Side-chain edits to a nanobody modelled against a halobacterial DUF433 protein

The target, a DUF433 domain-containing protein from Halobacteria, had the sequence: MSSTVQIVKTPDILHGKPRVEGTRVGVLQVGELVRQRQWSISEVADQLGLDDAQVRAATEYYDEHPELMDTLRAQKEARKRSVTQQSQAE

The starting binder, a 118-residue nanobody, had the sequence: EVQLVESGGGLVQPGGSLRLSCAASGYTSSINRTGWYRQAPGKGREFVAAILSSGSTFYADSVKGRFTISRDNSKNTVYLQMNSLRAEDTAVYYCAAIIISDDIQDYWGQGTQVTVSS

Modelled complex:
């Protein structure tokens, strides 16, 4: 049986965000490089220590889940604001 | 923070050569990728070539075999050697540096004009 690249969510890895199985590489980061910065599949694979199939799978998931990607971006922005406010209060 | 300054653009005949330079300053040790992009009048920005911190290089199909990207770490400078230039290579060439952490941080130079004309 040929292996199929899986995207998984595990609570203690990346706070449960979707990632390439067997790695700590999140789907959002891969998709942002490929779709928003126009990196090639092989370029992202080299940079993040993935193979091309892993990058393609993450990119496909990114494309197929735009509302989830928007949610993840919003959560990242909210965490940035919370950290900034906390630093200023201290 | 990273600042990028491109140089080396100019007017050249078809079949000629130019070498572009992208001099980086600031927190340059954190750069994961330095790349060249180009934009011709009336067209979108197009990837040309990149070099990763690993030393791996990547090229658009349209420039493979004609362009070579390289890096001199002692000068914090990335070069694009452009050989066998064609009219379709005419564009403003931009250098971009990417730092990857939790966020992806982009830094851009102001561009250098390359004109290939008879």
């Amino acid at each position: 049986m040929s292996s199929t690249v899986q995207i998984v969510k595990t609570p203690d890895i990346l706070h449960g965000k979707p990632r390439v199985e067997g790695t700590r590489v999140g789907v959002l980061q891969v998709g942002e490089l490929v779709r928003q910065r126009q990196w090639s599949i092989s370029e992202v694979a080299d940079q993040l220590g993935l193979d091309d199939a892993q990058v393609r799978a993450a990119t496909e998931y990114y494309d197929e889940h735009p509302e989830l990607m928007d949610t993840l971006r919003a959560q990242k922005e909210a965490r940035k604001r919370s950290v900034t406010q906390q630093s200023q209060a201290e | 923070e990273v600042q990028l300054v491109e140089s080396g653009g100019g007017l050249v005949q078809p079949g000629g050569s130019l070498r572009l330079s992208c001099a980086a300053s600031g927190y340059t040790s954190s750069i994961n990728r330095t790349g060249w992009y180009r934009q011709a009048p009336g067209k979108g920005r197009e990837f040309v070539a990149a070099i990763l911190s690993s030393g791996s290089t990547f090229y658009a199909d349209s420039v493979k075999g004609r362009f070579t990207i390289s890096r001199d770490n002692s000068k914090n400078t990335v070069y694009l050697q452009m050989n066998s230039l064609r009219a379709e290579d005419t564009a403003v060439y931009y250098c971009a540096a990417i730092i990857i952490s939790d966020d992806i941080q982009d830094y851009w130079g102001q561009g250098t004009q390359v004109t290939v004309s008879s």

The site was mostly helical, with a loop bearing Trp39. Residues are numbered sequentially along each chain, without an antibody numbering scheme. Binding was never measured, and every structure and outcome described here was computed.

In the starting model, the binder's CDR1 and CDR2 lay against the target's Trp39, Ser42, Glu43, Asp46 and Gln47. Its CDR3 covered the target's Leu33 and Trp39 and formed salt bridges with Arg37, Lys76 and Lys80.

The first mutant had alanine in place of Ser54 (CDR2) and tryptophan in place of Ile100 (CDR3). It was predicted to bind far less well than the starting design, and its pose was uncertain. Ser54 had only grazed the target's Asp46, but Ile100 had rested against the target's Leu33, Trp39 and Gln47, where an indole ring may have been too bulky.

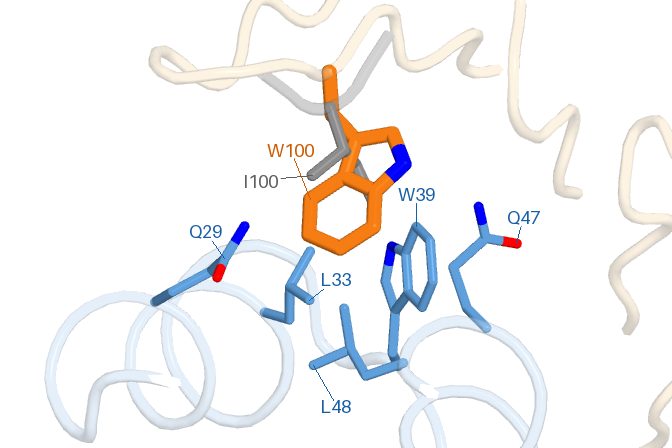
Tryptophan in place of Ile100 near the target's Leu33, Trp39 and Gln47, with the old side chain gray, the new one orange and target residues blue. Here and below, any dashes link polar atoms that lie close in one sampled model; some don't hold up in repeat predictions, and the text doesn't count them.

With tyrosine in place of Arg33 (CDR1), histidine in place of Ala50 (CDR2) and tyrosine in place of Asp106 (CDR3), the modelled interface became weaker. No reliable pose emerged. Arg33 had paired with the target's Glu43 and Asp106 with its Arg37, so losing both charges was a plausible cause.

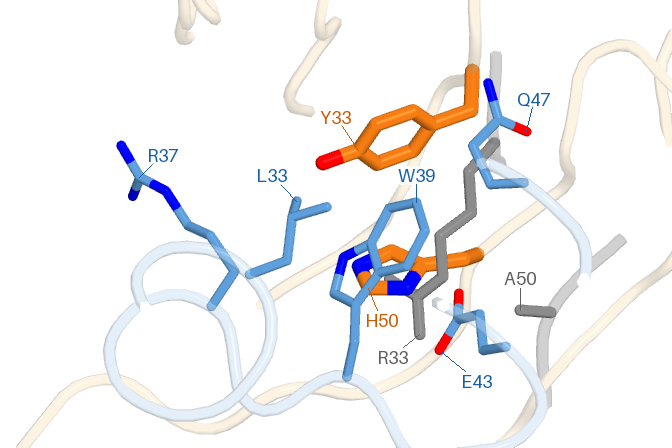
Tyrosine in place of Arg33 and histidine in place of Ala50, with the target's Trp39 and Glu43.

Bearing arginine in place of Ser56 (CDR2) and valine in place of Ile100, the binder had about the same predicted affinity. Arginine turned a hydrogen bond with the target's Asp46 into a salt bridge, and valine kept all three of isoleucine's partners. The binder's Leu52 and Phe58 lost some packing, perhaps offsetting any gain. The starting design was kept.

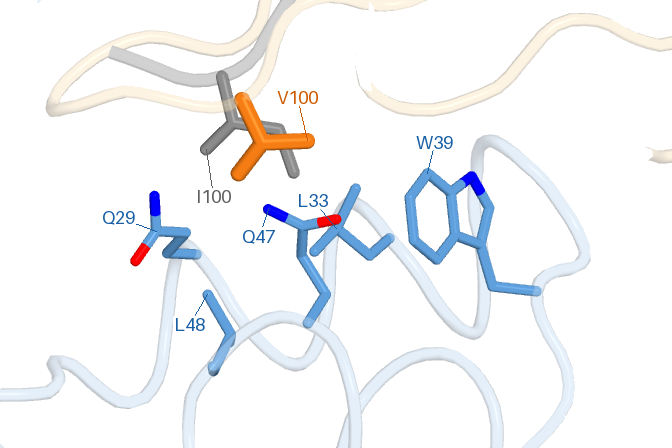
Valine in place of Ile100, with the target's Leu33, Trp39 and Gln47.

Methionine in place of Leu52 (CDR2) and valine in place of Ile104 (CDR3) produced a predicted loss in binding. Leu52 had lain on the target's Trp39 and Asp46, while Ile104 had packed against Leu33 and Arg37 and hydrogen-bonded to the latter through its backbone. Both edits were conservative, suggesting that shape mattered, although the mutant could not be placed with confidence.

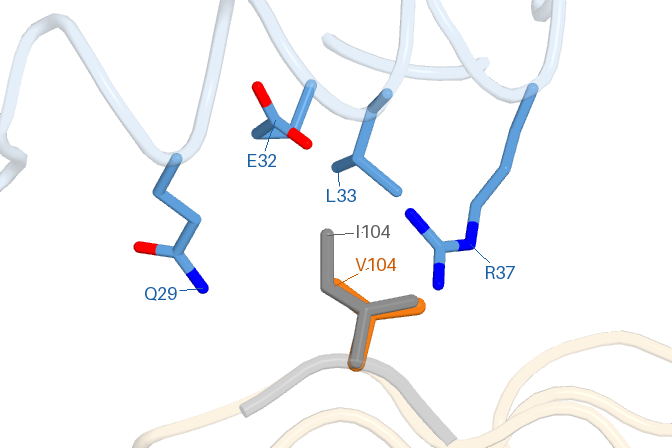
Valine in place of Ile104, with the target's Leu33 and Arg37.

The next mutant had histidine in place of Phe58 (CDR2), alanine in place of Asp103 (CDR3) and glutamine in place of Ile104. The best design so far remained the better predicted binder. Phe58 had covered the target's Ser42 and Glu43, and Asp103 had paired with its Lys76 and Lys80. With three contact residues changed and no dependable pose, no single cause stood out.

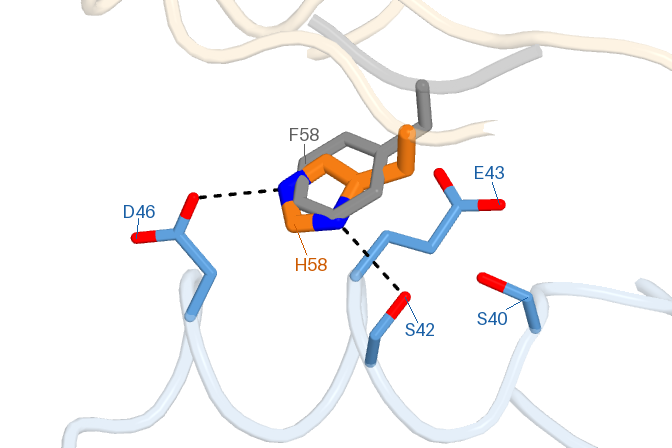
Histidine in place of Phe58, with the target's Ser42, Glu43 and Asp46.

Under arginine in place of both Ala50 and Ser54, the computed interface weakened and the pose was unresolved. The original residues had only brushed the target's Glu43 and Asp46, respectively. Positive charges might seem to suit these acids, but there may have been no room for such long side chains.

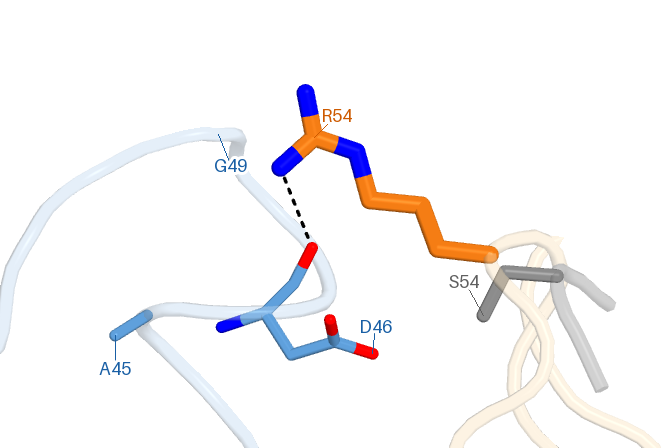
Arginine in place of Ser54, with the target's Asp46.

Carrying glycine in place of Ser56 and leucine in place of Ile104, the nanobody was expected to bind less strongly. Glycine lacked the hydroxyl that had reached the target's Asp46, and leucine shifted the branch point of the side chain facing its Leu33 and Arg37. The model gave no firm pose to distinguish these effects.

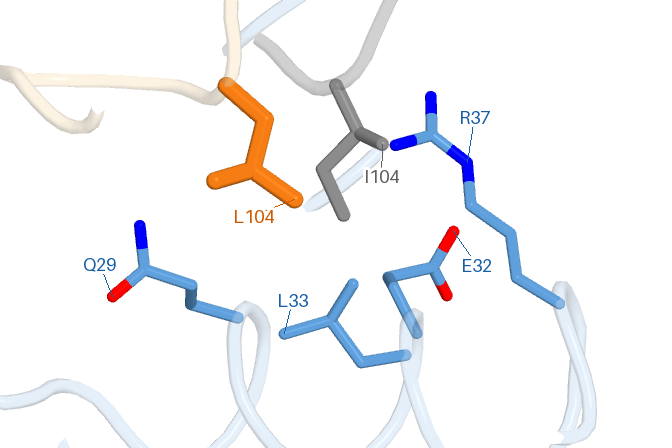
Leucine in place of Ile104, with the target's Leu33 and Arg37.

Three CDR3 edits, proline in place of Ile98, leucine in place of Ile100 and asparagine in place of Asp103, lowered predicted binding and left the pose in doubt. Both isoleucines had touched the target's Trp39. Proline may have distorted the loop, and asparagine lacked the charge to form salt bridges with the target's lysines.

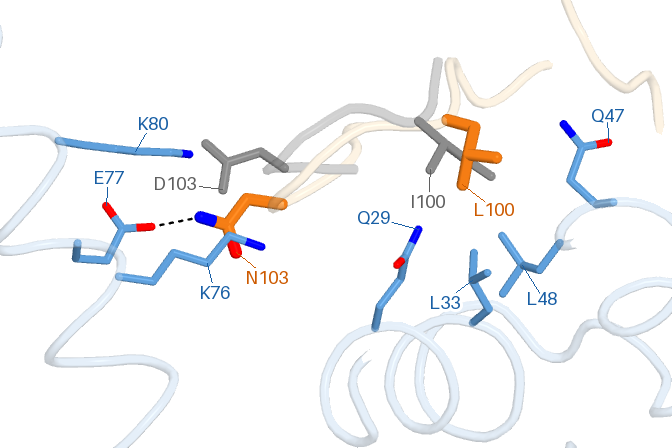
Leucine in place of Ile100 and asparagine in place of Asp103, with the target's Leu33, Gln47, Lys76 and Lys80.

With isoleucine in place of Ala50 and leucine in place of Ile104, the mutant fell far behind the best design so far in predicted binding. Its pose was not established. The same leucine had accompanied a smaller loss earlier, hinting that added bulk at position 50, beside the target's Glu43, was costly.

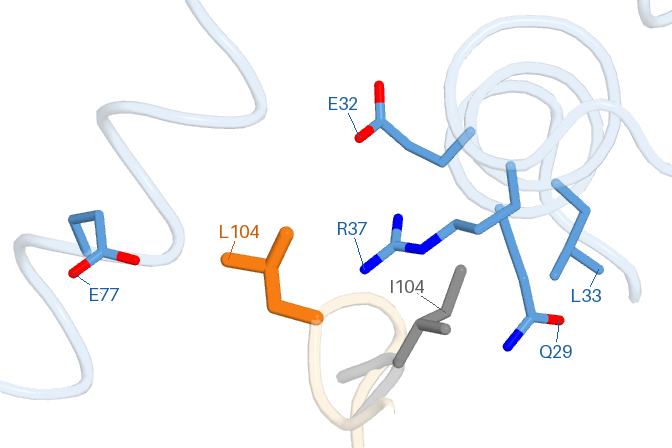
Leucine in place of Ile104, laid onto the earlier design's pose, with the target's Leu33 and Arg37.

Under asparagine in place of Ile98, tyrosine in place of Asp103 and aspartate in place of Gln105 (CDR3), the modelled interface became stronger. Asn98 still lay against the target's Trp39. Tyr103 gave up two salt bridges but packed against the target's Lys76 and Lys80, whose long hydrocarbon stems can support a ring. Asp105 paired with Lys80, whereas glutamine had made no lasting contact. Although the binder's Ile100 lost touch with the target's Leu33, the combination of packing and a relocated charge apparently paid, and all three edits were carried forward.

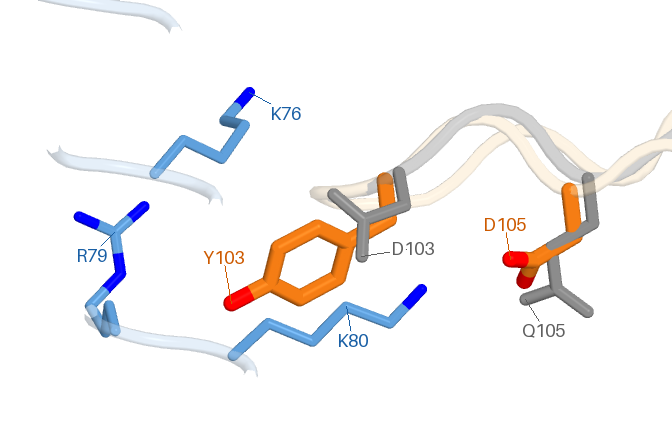
Tyrosine in place of Asp103 and aspartate in place of Gln105, with the target's Lys76, Arg79 and Lys80.

Bearing threonine in place of Asn32 (CDR1), lysine in place of Ala50 and histidine in place of Ile100, the binder was predicted to bind much less strongly, with no trustworthy pose. Asn32 had rested on the target's Gln47 and Ile100 on its Trp39. Crowding at position 50 or a polar ring at position 100 could have contributed.

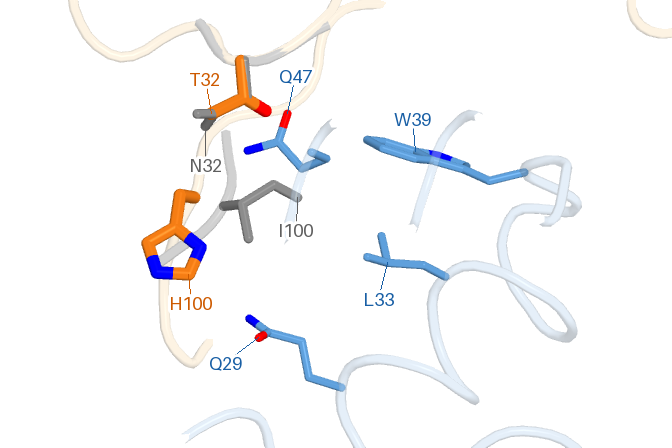
Histidine in place of Ile100 and threonine in place of Asn32, laid onto the earlier design's pose, with the target's Trp39 and Gln47.

Tyrosine in place of Arg33, with glutamate in place of both Asn98 and Tyr103, produced a large predicted loss and an uncertain pose. The edits removed the charge paired with the target's Glu43, put an acid where Asn98 had met its Trp39, and took the ring off its lysines. Any of these might have been responsible.

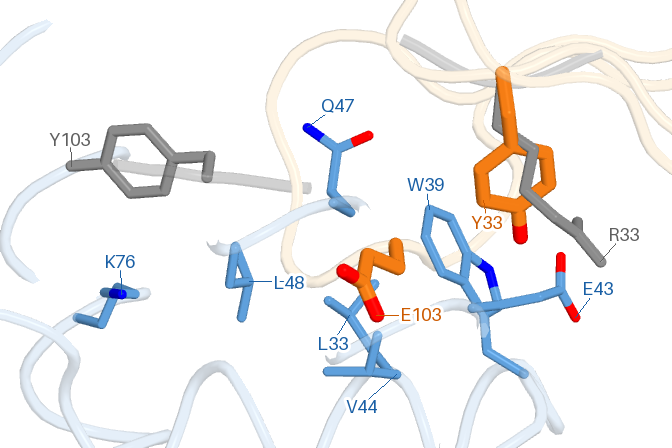
Glutamate in place of Tyr103 and tyrosine in place of Arg33, laid onto the earlier design's pose, with the target's Trp39, Glu43 and Lys76.

Given alanine in place of Ser56 and valine in place of Asp105, the mutant was a far poorer predicted binder than the best design so far. Alanine scarcely reached the target's Asp46, valine made no stable contact, and the binder's Ser101 lost its backbone hydrogen bond to the target's Gln29. The bonds to Asp46 and Lys80 had gone with no polar contact replacing them, which probably explained the decline.

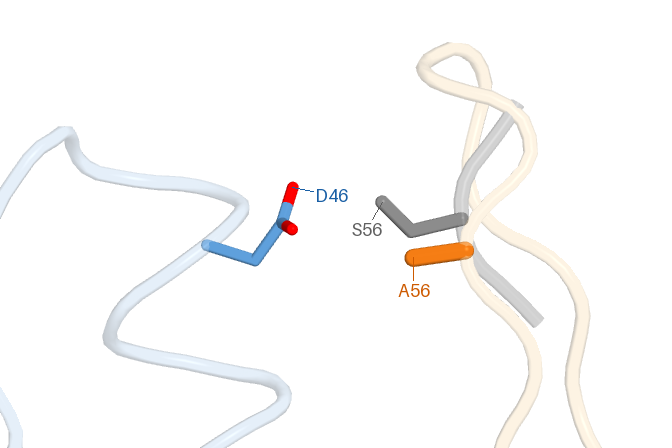
Alanine in place of Ser56, with the target's Asp46.

With histidine in place of Phe58 and lysine in place of Ile104, the computed interface became weaker. His58 gained hydrogen bonds to the target's Ser42 and Asp46, and the binder's framework made new contacts. However, Lys104 lost isoleucine's packing against the target's Glu32, Leu33 and Arg37, and may have been repelled by that arginine. The binder's Ser101 and Asp102 also lost backbone hydrogen bonds, so a loosened CDR3 seemed to outweigh the gains.

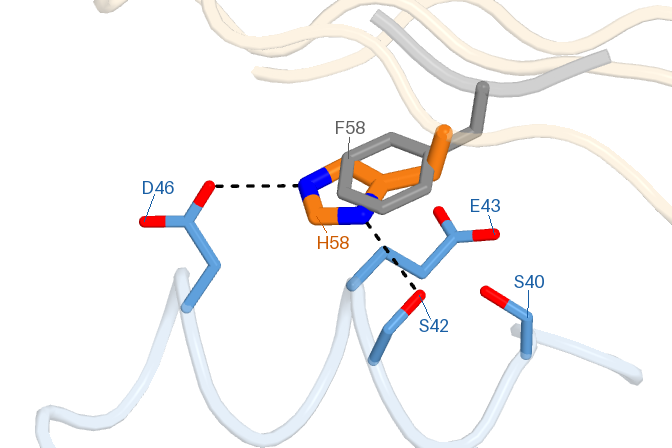
Histidine in place of Phe58, with the target's Ser42, Glu43 and Asp46.

Bearing isoleucine in place of Thr57 (CDR2) and tyrosine in place of Phe58, the binder was predicted to bind more strongly, and both edits were kept. Tyr58 preserved the ring's packing on the target's Ser42 and Glu43 while adding hydrogen bonds to Asp46 and the Ser42 backbone. Neither residue at position 57 made steady contact, so the added hydroxyl was the likelier cause, though it was not tested alone.

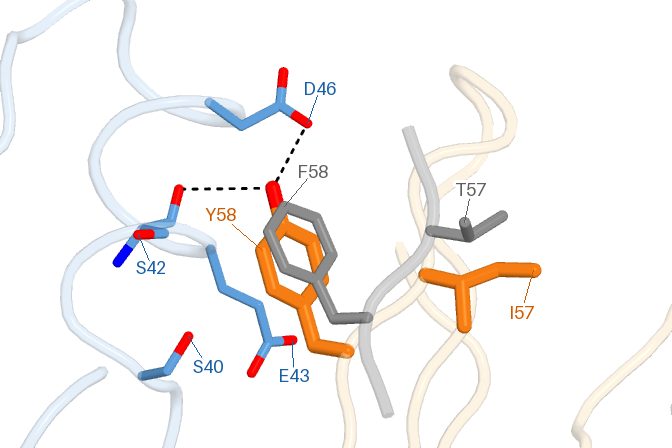
Tyrosine in place of Phe58 and isoleucine in place of Thr57, with the target's Ser42, Glu43 and Asp46.

Introduced into the best design so far, glycine in place of Ser56 and tyrosine in place of Asp105 produced a predicted gain, and both were retained. Gly56 lost the hydrogen bond to the target's Asp46, but the binder's Ser54 formed one. Tyr105 traded its salt bridge for packing on the target's Lys80 and Thr84 and a hydrogen bond to Thr84. The binder's Tyr103 now also reached the target's Arg79, and its Ile104 backbone bonded to Lys80. Broader coverage of this helical surface probably compensated for the lost charge.

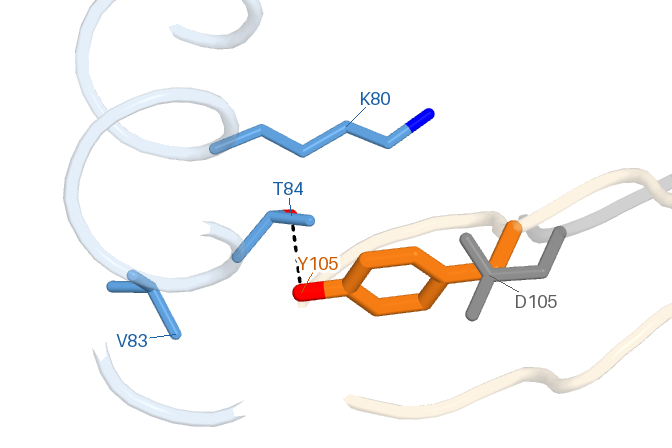
Tyrosine in place of Asp105, with the target's Lys80, Val83 and Thr84.

This mutant was the best overall, with a confidently modelled interface and far better predicted binding than the starting design. Its sequence was: EVQLVESGGGLVQPGGSLRLSCAASGYTSSINRTGWYRQAPGKGREFVAAILSSGGIYYADSVKGRFTISRDNSKNTVYLQMNSLRAEDTAVYYCAANIISDYIYDYWGQGTQVTVSS

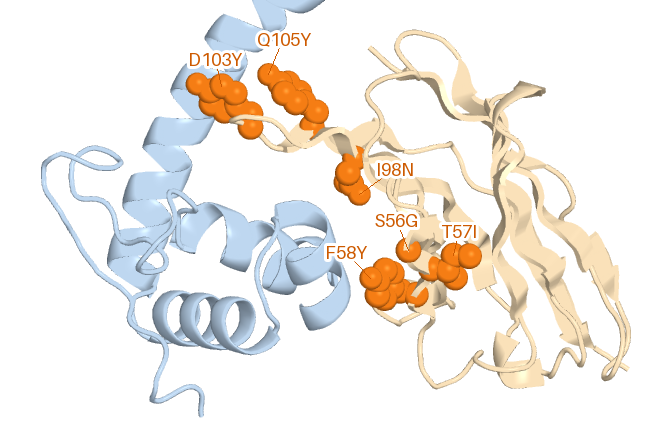
The final complex, with the target pale blue, the binder pale orange and side chains that differ from the start as orange spheres.

Against this target, the predictions favored tyrosines at binder positions 103 and 105, spread over the target's surface from Lys76 to Thr84. They favored another tyrosine at 58, packing on the target's Ser42 and Glu43 and bonding to Asp46; the binder's Ser56 appeared dispensable when Tyr58 and Ser54 served that acid. In the hydrophobic center, they favored isoleucine or valine at 100 against the target's Trp39, and isoleucine at 104 against its Leu33 and Arg37. The binder's Arg33 and Asp106 seemed worth keeping opposite the target's Glu43 and Arg37. Enlarging Ala50, placing a ring at 100 or replacing Ile104 accompanied a predicted loss every time and would be best avoided, although each was tried only alongside other edits.